# Design review: a nanobody against LAMTOR5 from Digenea

The target is late endosomal/lysosomal adaptor and MAPK and MTOR activator 5 (LAMTOR5) from Digenea.

Target sequence: MFLIPSQPSYTETVIYMEKMLEDHLSSLQSQPGVTAVQCIDLDGLCLASKGPTNELSCGLLSSVYKHAQNVEDVDDFPVVVIEQDSSSVLLCRSDEVLTAIHKSKA

Starting nanobody, numbered sequentially from its first residue: QVQLQESGGGLVEAGGSLRLSCLGSGLYPRLIAVGWFRQAPGKEREFVASILRAPGDTNYADSVKGRFTISRDNAKNTVYLQMSSLKPEDTAVYYCAGWRRGEPLVWGQGTQVTVSS

The two are predicted to dock like this:
């Protein structure tokens, strides 16, 4: 049973949470050259995204990040860049969330 | 699966300060955001403040801006609401709520805050 009587409407309360997340993603996407952003949990689950993205990429990007972190056997949260001829993906970890920032080259 | 428990409520004089805590357990790390809501007697539950788990962006209701501060300690699975310059109109039961996109909110049981004049 997932219904809670006497609660605010789901739409009203979710709007505040969704707005906050949407504003965060929009701020990242508005930066120069950024085409898309994704929030990914470390197990590979897509938590949120904005812009054109490969929906299957969340699992792959989280795996890439985990392997990159293990290469140096460090406890720090490295920044991983996947560089291609016409685009790049920047992977940044904060706490248990991985942010993928997709950029096109000018 | 996720359980949230508020604490830190109580009776406080107008102009005073109080800090609420929202402790998460279970699948708390899969929440994207945590927020505070409040319900005064005879009124609808209203939004107070929310925070993204990462990177930590915040949002506040206009009635509490400049007086309340939401913060998090993800290592402790805890979200805080620091309330300052309290007014009698802030008297309510305060609830924390956890959110993961596409899912219903998860609610705590509430903690009473009473501001006397």
């Amino acid at each position: 049973m997932f219904l809670i009587p006497s609660q605010p409407s789901y739409t009203e309360t979710v709007i505040y949470m969704e707005k906050m997340l949407e504003d965060h993603l929009s701020s990242l996407q508005s930066q120069p050259g950024v085409t898309a952003v994704q929030c990914i949990d470390l197990d590979g689950l897509c938590l949120a995204s904005k812009g054109p993205t490969n929906e299957l990429s969340c699992g792959l990007l989280s795996s890439v990040y985990k392997h990159a972190q293990n290469v140096e056997d460090v406890d720090d949260f490295p920044v991983v860049v996947i560089e291609q001829d016409s685009s790049s993906v920047l992977l940044c970890r904060s706490d248990e969330v991985l942010t993928a920032i997709h950029k096109s080259k000018a | 699966q996720v359980q949230l428990q508020e604490s830190g409520g109580g009776l406080v004089e107008a102009g005073g300060s109080l800090r609420l805590s929202c402790l998460g357990s279970g699948l708390y790390p899969r929440l994207i955001a945590v927020g505070w809501f409040r319900q005064a007697p005879g009124k609808e539950r209203e939004f107070v403040a929310s925070i993204l788990r990462a990177p930590g962006d915040t949002n506040y209701a206009d009635s509490v801006k400049g007086r309340f501060t939401i913060s998090r300690d993800n290592a402790k699975n805890t979200v805080y609401l620091q309330m300052s310059s309290l007014k009698p109109e802030d008297t309510a039961v305060y609830y924390c709520a956890g959110w993961r996109r596409g899912e219903p909110l998860v609610w705590g049981q509430g903690t009473q805050v009473t501001v006397s004049s």

Every structure and every binding outcome described here was computed, not measured in an experiment.

## 1. Pro55Thr

The first variant carried Pro55Thr, in CDR2. Computed binding went up, so Thr55 was carried forward in the new current lead. Pro55 had packed against the target's His24, and Thr55 kept that contact. The other changes lay elsewhere: binder Arg100 formed a salt bridge with target Asp41 and Pro29 packed on Glu96, while Ala54 lost Val97 and Asn74 lost a hydrogen bond to Asp95. The new salt bridge may have contributed, since it pairs opposite charges.

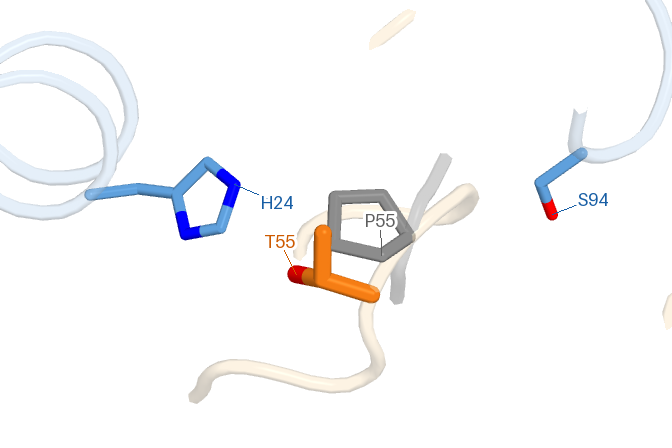
Close-up of Pro55Thr beside target residues His24 and Ser94, with the old side chain in gray, the new one in orange and the target in blue. These views use one predicted model apiece and draw its polar contacts as dashes; the text follows the consensus of the predictions, so the two can differ.

## 2. Asp57Asn with Ala97Tyr

This variant paired Asp57Asn in CDR2 with Ala97Tyr in CDR3. It was predicted to weaken binding greatly, and the current lead stayed in place. In that lead, Asp57 hydrogen-bonded to the target's His24, while Ala97 made only slight contact with Met17. The model could not place the variant reliably, so there were no new contacts to compare. Asn57 removes a negative charge and Tyr97 adds a large ring, but nothing here separates their effects.

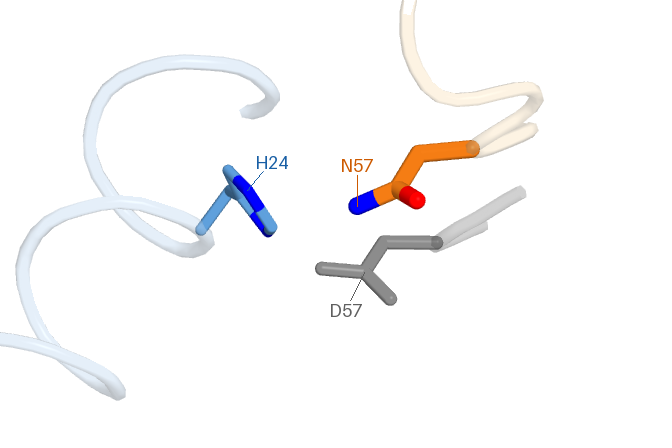
Close-up of Asp57Asn next to target residue His24.

## 3. Ala33Thr

Here a single mutation, Ala33Thr, was made in CDR1. The variant came out behind in the prediction, and Ala33 was kept. Ala33 packed against Met17 on the target's helical face. Threonine is slightly larger and brings a polar hydroxyl group to a spot that had held only a small nonpolar side chain. No trustworthy placement was obtained for this variant, so the contacts do not explain the drop.

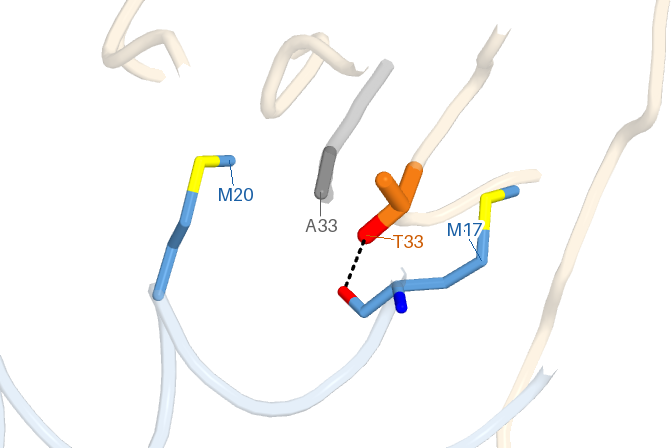
Close-up of Ala33Thr near target residues Met17 and Met20.

## 4. Leu105Phe

Leu105Phe enlarged a nonpolar side chain in CDR3. Computed binding went down, and Leu105 remained. Leu105 packed on target Thr13 and Val14; Phe105 held both and added Met17. Elsewhere, the backbone of binder Glu103 lost its hydrogen bond to Tyr10, and Trp107 came away from Thr13. There were gains too: Gln39 hydrogen-bonded to Ser6, Asn74 to Asp95, and Ala54 packed on Val97. The bulkier ring may have disturbed its neighbors, which would make its extra contact a poor trade.

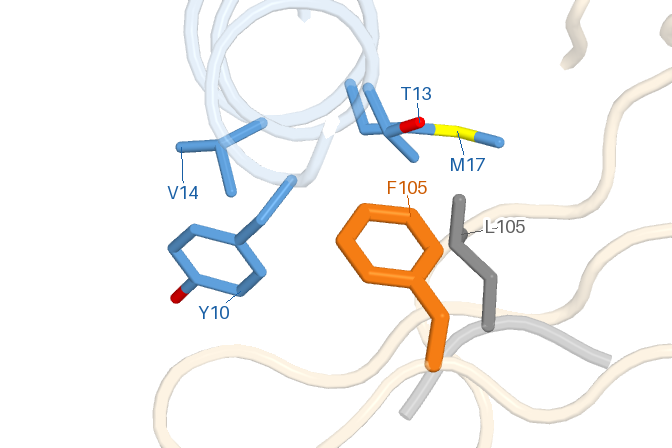
Close-up of Leu105Phe among target residues Tyr10, Thr13, Val14 and Met17.

## 5. Ala33Thr with Arg101Lys

Ala33Thr returned, this time alongside Arg101Lys in CDR3. The pair was expected to hurt binding, and neither mutation was kept. Thr33 now had a clear position, packing on the target's Met17 and hydrogen-bonding to its backbone. Arg101 had formed a salt bridge with Glu22 and packed on Ala48; Lys101 instead packed on Leu47 and hydrogen-bonded to its backbone. Binder Ser50 also lost Met20, Trp99 lost Leu21, and the Glu103 backbone lost its hydrogen bond to Tyr10, while Ala54 gained Val97 and Leu105 gained Tyr10. Lysine keeps the positive charge, but the lost salt bridge is a plausible part of the cost. Ala33Thr had also scored poorly alone, so the blame cannot be assigned to Lys101.

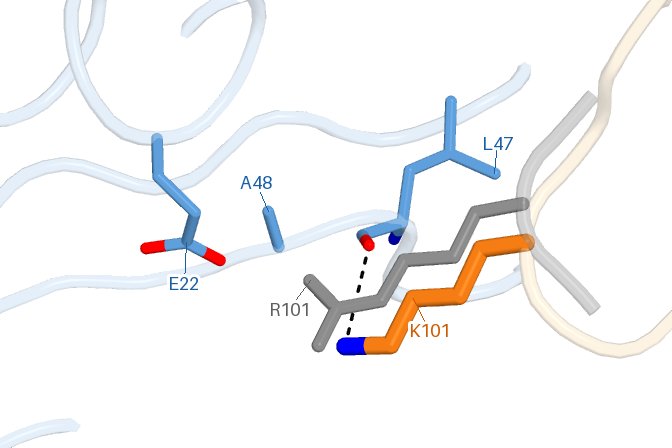
Close-up of Arg101Lys with target residues Glu22, Leu47 and Ala48.

## 6. Ala33Thr with Thr55Phe

This variant combined Ala33Thr with Thr55Phe in CDR2. It was predicted to strengthen binding by a large margin, and both mutations were carried forward. Thr33 again packed on target Met17 and hydrogen-bonded to its backbone. Thr55 had touched only His24, whereas Phe55 packed on His24, Cys39, Ser94 and Val97. Ala54 gained Ser94 and Val97, and Arg101 gained Glu18; in exchange, Pro29 lost Glu96, Trp99 lost Leu21 and Arg101 lost Ala48. Since Ala33Thr alone had been unfavorable in the same lead, Phe55 probably accounts for much of the gain, its large nonpolar ring covering more of the target.

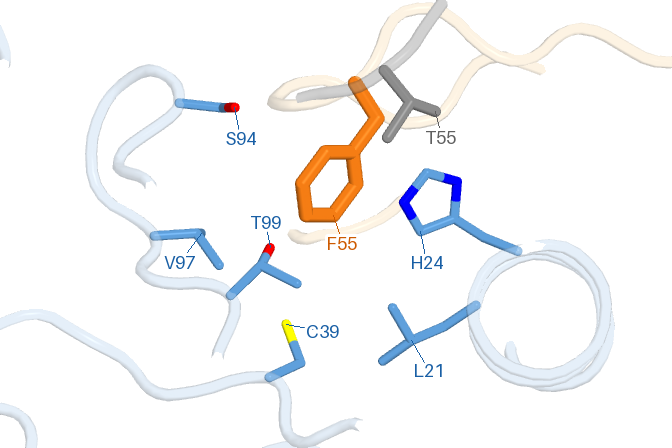
Close-up of Thr55Phe surrounded by target residues Leu21, His24, Cys39, Ser94, Val97 and Thr99.

## 7. Ala97Ile

Ala97Ile placed a larger nonpolar side chain in CDR3. Computed binding was essentially unchanged, and Ala97 was retained. Ala97 had only grazed the target's Met17, while Ile97 packed firmly against it. That is a sensible match between two nonpolar side chains, yet the added contact brought no predicted advantage, and the contacts do not show why.

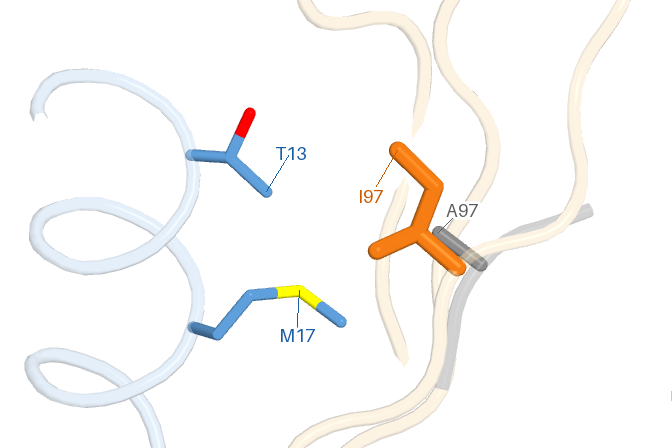
Close-up of Ala97Ile near target residues Thr13 and Met17.

## 8. Ser50Ile with Arg100His

This variant joined Ser50Ile in CDR2 to Arg100His in CDR3. It finished about level with the current lead in the prediction, so neither mutation was adopted. Ser50 had lightly touched target Tyr16 and Met20; Ile50 packed on both and on Met17. Arg100 had a salt bridge with Asp41, which His100 replaced with faint contacts to Asp41, Leu45 and Leu47. Thr33 also gained Met20, and Arg101 gained Leu47. Better nonpolar packing may have offset the lost charge pairing, but the two effects were not tested apart.

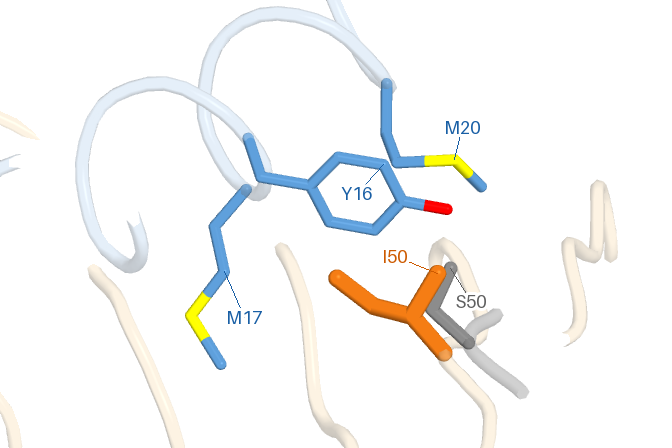
Close-up of Ser50Ile with target residues Tyr16, Met17 and Met20.

## 9. Ile32Phe

In CDR1, Ile32Phe exchanged a branched nonpolar side chain for an aromatic one. The variant was expected to hurt binding, and Ile32 stayed. Both side chains packed on the target's Leu21 and Leu47, so the direct contacts looked alike. Around them, Arg100 lost its salt bridge with Asp41, while Arg101 lost its packing on Glu18 and its hydrogen bond to the Leu47 backbone. Trp99 gained Leu21. The larger ring may have unsettled these neighboring arginines.

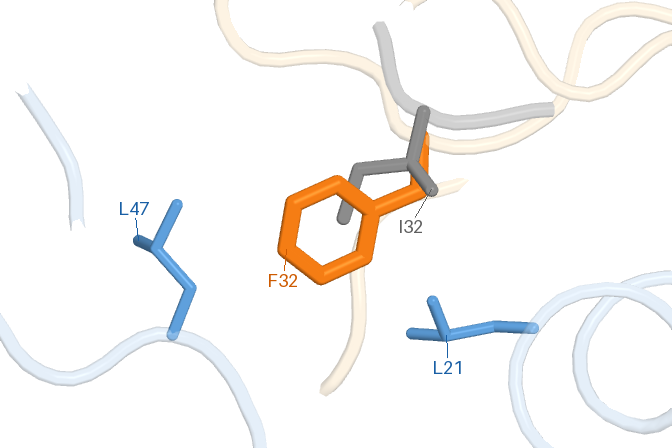
Close-up of Ile32Phe against target residues Leu21 and Leu47.

## 10. Pro29Val with Val34Thr

Pro29Val and Val34Thr were both made in CDR1. Computed binding went down sharply, and the current lead was unchanged. Neither original residue had much direct contact: Pro29 brushed the target's Glu96, and Val34 brushed Met17. Valine lacks proline's rigid ring, and threonine is more polar than valine. Either change could have affected the loop, but the variant had no dependable modelled position, and the pair leaves the cause open.

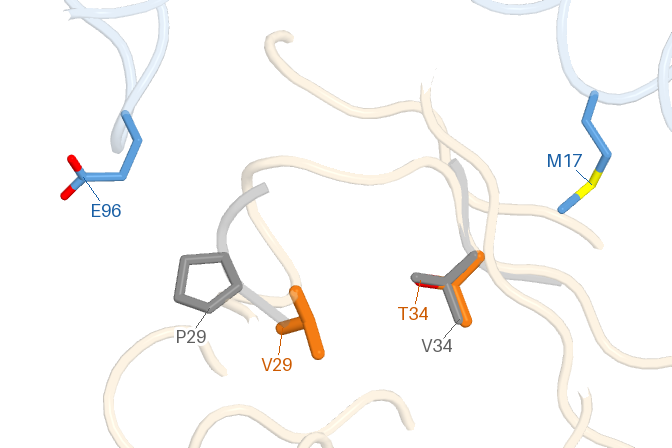
Close-up of Pro29Val and Val34Thr laid onto the earlier design's pose, with target residues Met17 and Glu96.

## 11. Trp99Phe

Trp99Phe swapped one aromatic side chain in CDR3 for a smaller one. The prediction showed no meaningful change, and Trp99 was kept. Trp99 packed on target Met17 and Glu18; Phe99 held both and added Val14. At the same time, Arg101 lost its hydrogen bond to the Leu47 backbone, and the Leu105 backbone lost one to Tyr10. An aromatic ring seems to suffice here, with the gain and losses roughly balancing.

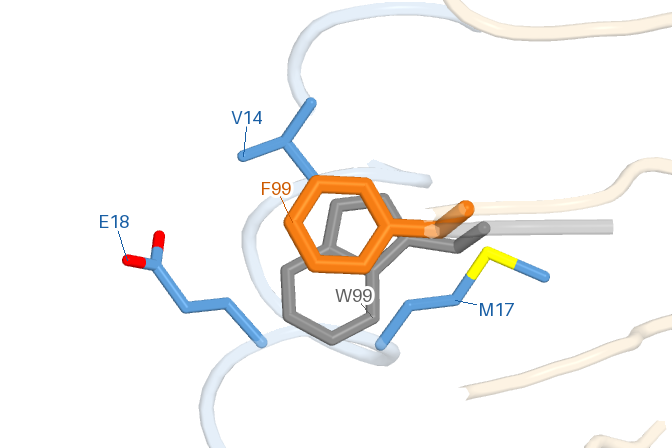
Close-up of Trp99Phe with target residues Val14, Met17 and Glu18.

## 12. Asp57Gly

Asp57Gly removed the side chain at this CDR2 position. The variant came out behind in the prediction, and Asp57 remained. Asp57 had packed on the target's His24 and hydrogen-bonded to it. Gly57 left only a slight touch on Met20. Ala54 also lost Ser94, and the Leu105 backbone lost its hydrogen bond to Tyr10. The simplest inference is that glycine, having no side chain, could not replace the polar contact with His24.

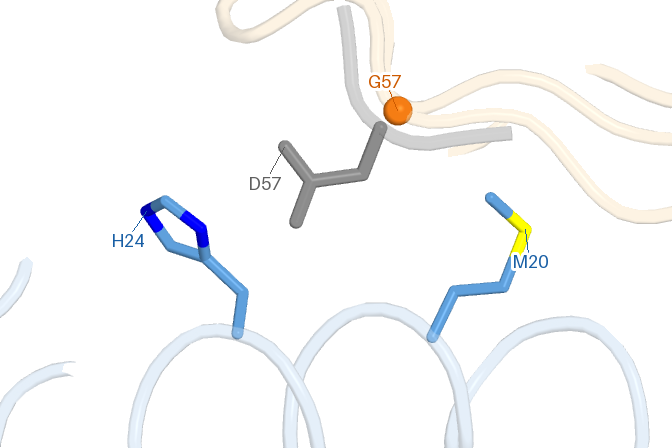
Close-up of Asp57Gly near target residues Met20 and His24.

## 13. Asp57Ser

The same position was then tested with Asp57Ser, which keeps a small polar side chain. It too was predicted to weaken binding, and Asp57 was retained. Ser57 only skimmed target Met20 and His24, without the hydrogen bond or the packing that Asp57 gave. Serine is shorter and uncharged, so polarity alone was probably not enough at this spot.

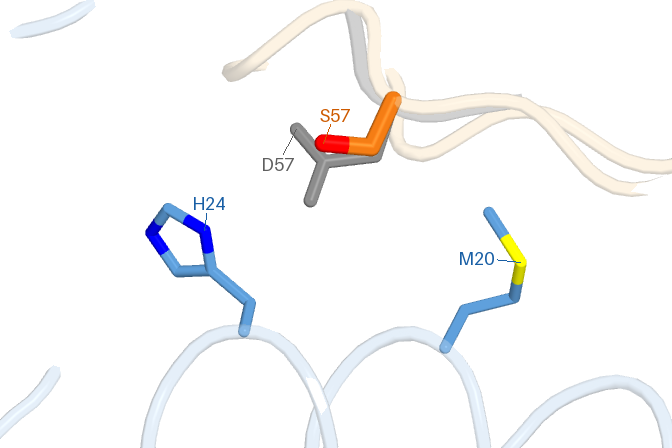
Close-up of Asp57Ser beside target residues Met20 and His24.

## 14. Pro29Leu

Pro29Leu tested position 29 in CDR1 by itself. Computed binding fell steeply, and Pro29 was kept. Its light contact with the target's Glu96 seems too small to account for such a drop. Leucine is more flexible than proline, so the loop's shape may have suffered, but the model gave no reliable placement that could confirm this.

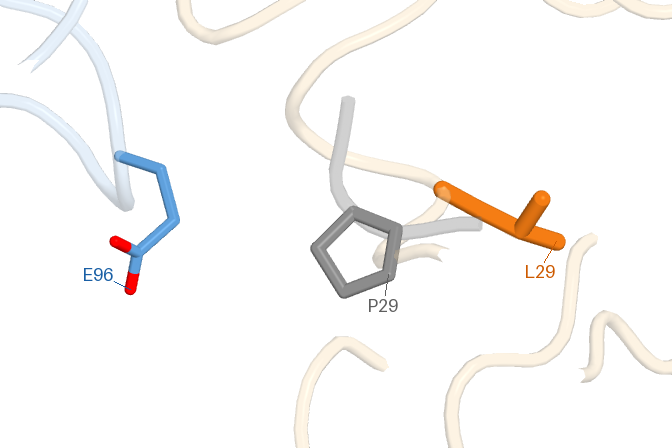
Close-up of Pro29Leu laid onto the earlier design's pose, with target residue Glu96.

## 15. Ile32Tyr with Phe55Tyr

This variant brought tyrosine to two loops, through Ile32Tyr in CDR1 and Phe55Tyr in CDR2. It was expected to hurt binding badly, and neither mutation was carried forward. Tyr32 still packed on target Leu21 and Leu47. Tyr55 kept His24 and Cys39, gained Leu21 and hydrogen-bonded to Thr99, but lost Ser94 and Val97. The added hydroxyl groups may fit poorly against largely nonpolar surroundings, though the two positions cannot be judged separately.

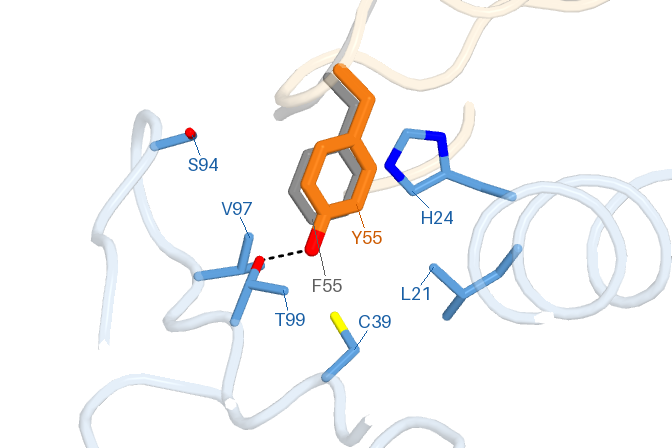
Close-up of Phe55Tyr among target residues Leu21, His24, Cys39, Ser94, Val97 and Thr99.

## 16. Leu52Tyr with Pro104Tyr

Leu52Tyr in CDR2 was combined with Pro104Tyr in CDR3. The variant fell far behind in the prediction, and both original residues stayed. Tyr52 packed on the same target residues as Leu52: Met20, Leu21 and His24. Pro104 had barely reached Tyr10, and Tyr104 made no lasting contact. Phe55, however, lost Cys39 and Val97, and the Leu105 backbone lost its hydrogen bond to Tyr10. Gains by Arg30 with Asp43, Thr33 with Met20, and the Ala54 backbone with Ser94 did not compensate. The bulk of Tyr52 may have disturbed nearby Phe55, but Tyr104 could also have contributed.

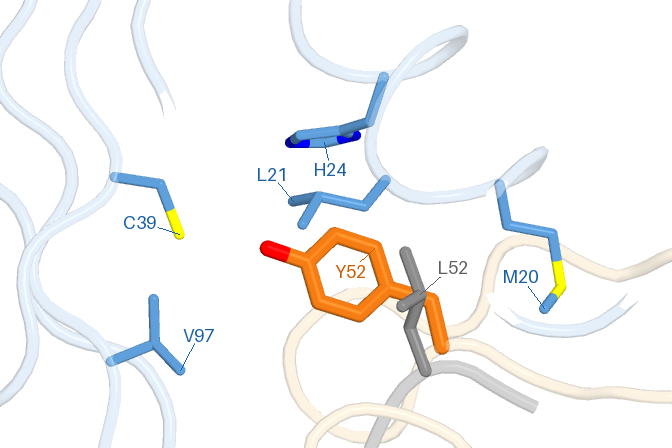
Close-up of Leu52Tyr with target residues Met20, Leu21, His24, Cys39 and Val97.

## 17. Ile32Gln with Phe55Leu

The last variant carried Ile32Gln in CDR1 and Phe55Leu in CDR2. Computed binding dropped heavily, and the current lead was left intact. Gln32 only brushed target Leu21 and Leu47, where Ile32 had packed well. Leu55 held His24 but lost Cys39, Ser94 and Val97. Arg101 also lost Glu18, and Ala54 exchanged its packing on Ser94 for a backbone hydrogen bond there. A polar side chain at 32 and a smaller one at 55 both reduced nonpolar contact, a reasonable explanation for the pair but not for either mutation alone.

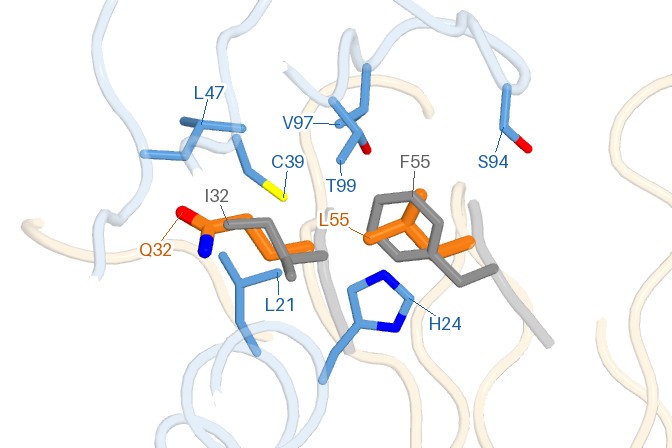
Close-up of Ile32Gln and Phe55Leu with target residues Leu21, His24, Cys39, Leu47, Ser94, Val97 and Thr99.

## The final design

The best computed design was the variant from trial 6. It differs from the starting nanobody by Ala33Thr and Pro55Phe, and its predicted binding is far stronger.

Final nanobody sequence: QVQLQESGGGLVEAGGSLRLSCLGSGLYPRLITVGWFRQAPGKEREFVASILRAFGDTNYADSVKGRFTISRDNAKNTVYLQMSSLKPEDTAVYYCAGWRRGEPLVWGQGTQVTVSS

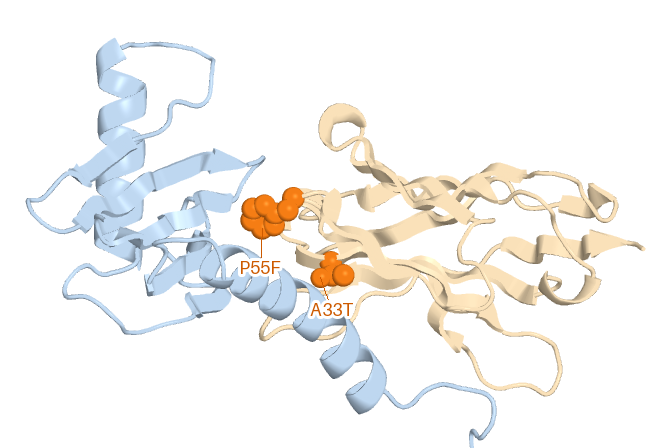
The whole final complex, with the target in pale blue, the binder in pale orange and the side chains that differ from the start, Thr33 and Phe55, as orange spheres.

## What this target wants from a binder

The predictions favor a large, nonpolar aromatic side chain at binder position 55, where Phe55 covers target His24, Cys39, Ser94 and Val97. Tyrosine and leucine there accompanied large predicted losses, but always with a change at position 32. At 32, isoleucine is favored against target Leu21 and Leu47: phenylalanine alone was worse, while tyrosine and glutamine were tested only in pairs.

Asp57 is best kept for its contacts with His24. Glycine and serine each weakened computed binding alone, and asparagine did so in a pair. Leu105 is preferred over phenylalanine beside Tyr10, Thr13 and Val14. Leu52 also looks worth keeping, though its only test included a second mutation.

Positive charge in CDR3 suits the acidic residues Glu18, Glu22 and Asp41. Arg101 is the safer choice over lysine, with the doubt that comes from a paired test. Arg100 may be more replaceable, since histidine was tolerated alongside Ser50Ile. Position 99 accepted either tryptophan or phenylalanine, and isoleucine at 97 was neutral.

Thr33 should be judged with its surroundings: it was unfavorable alone with Thr55, yet part of the best design with Phe55. Whether alanine would do better beside Phe55 was not tested. Finally, the predictions advise against replacing Pro29, even though it barely meets the target. A residue with few contacts can still matter to the predicted complex.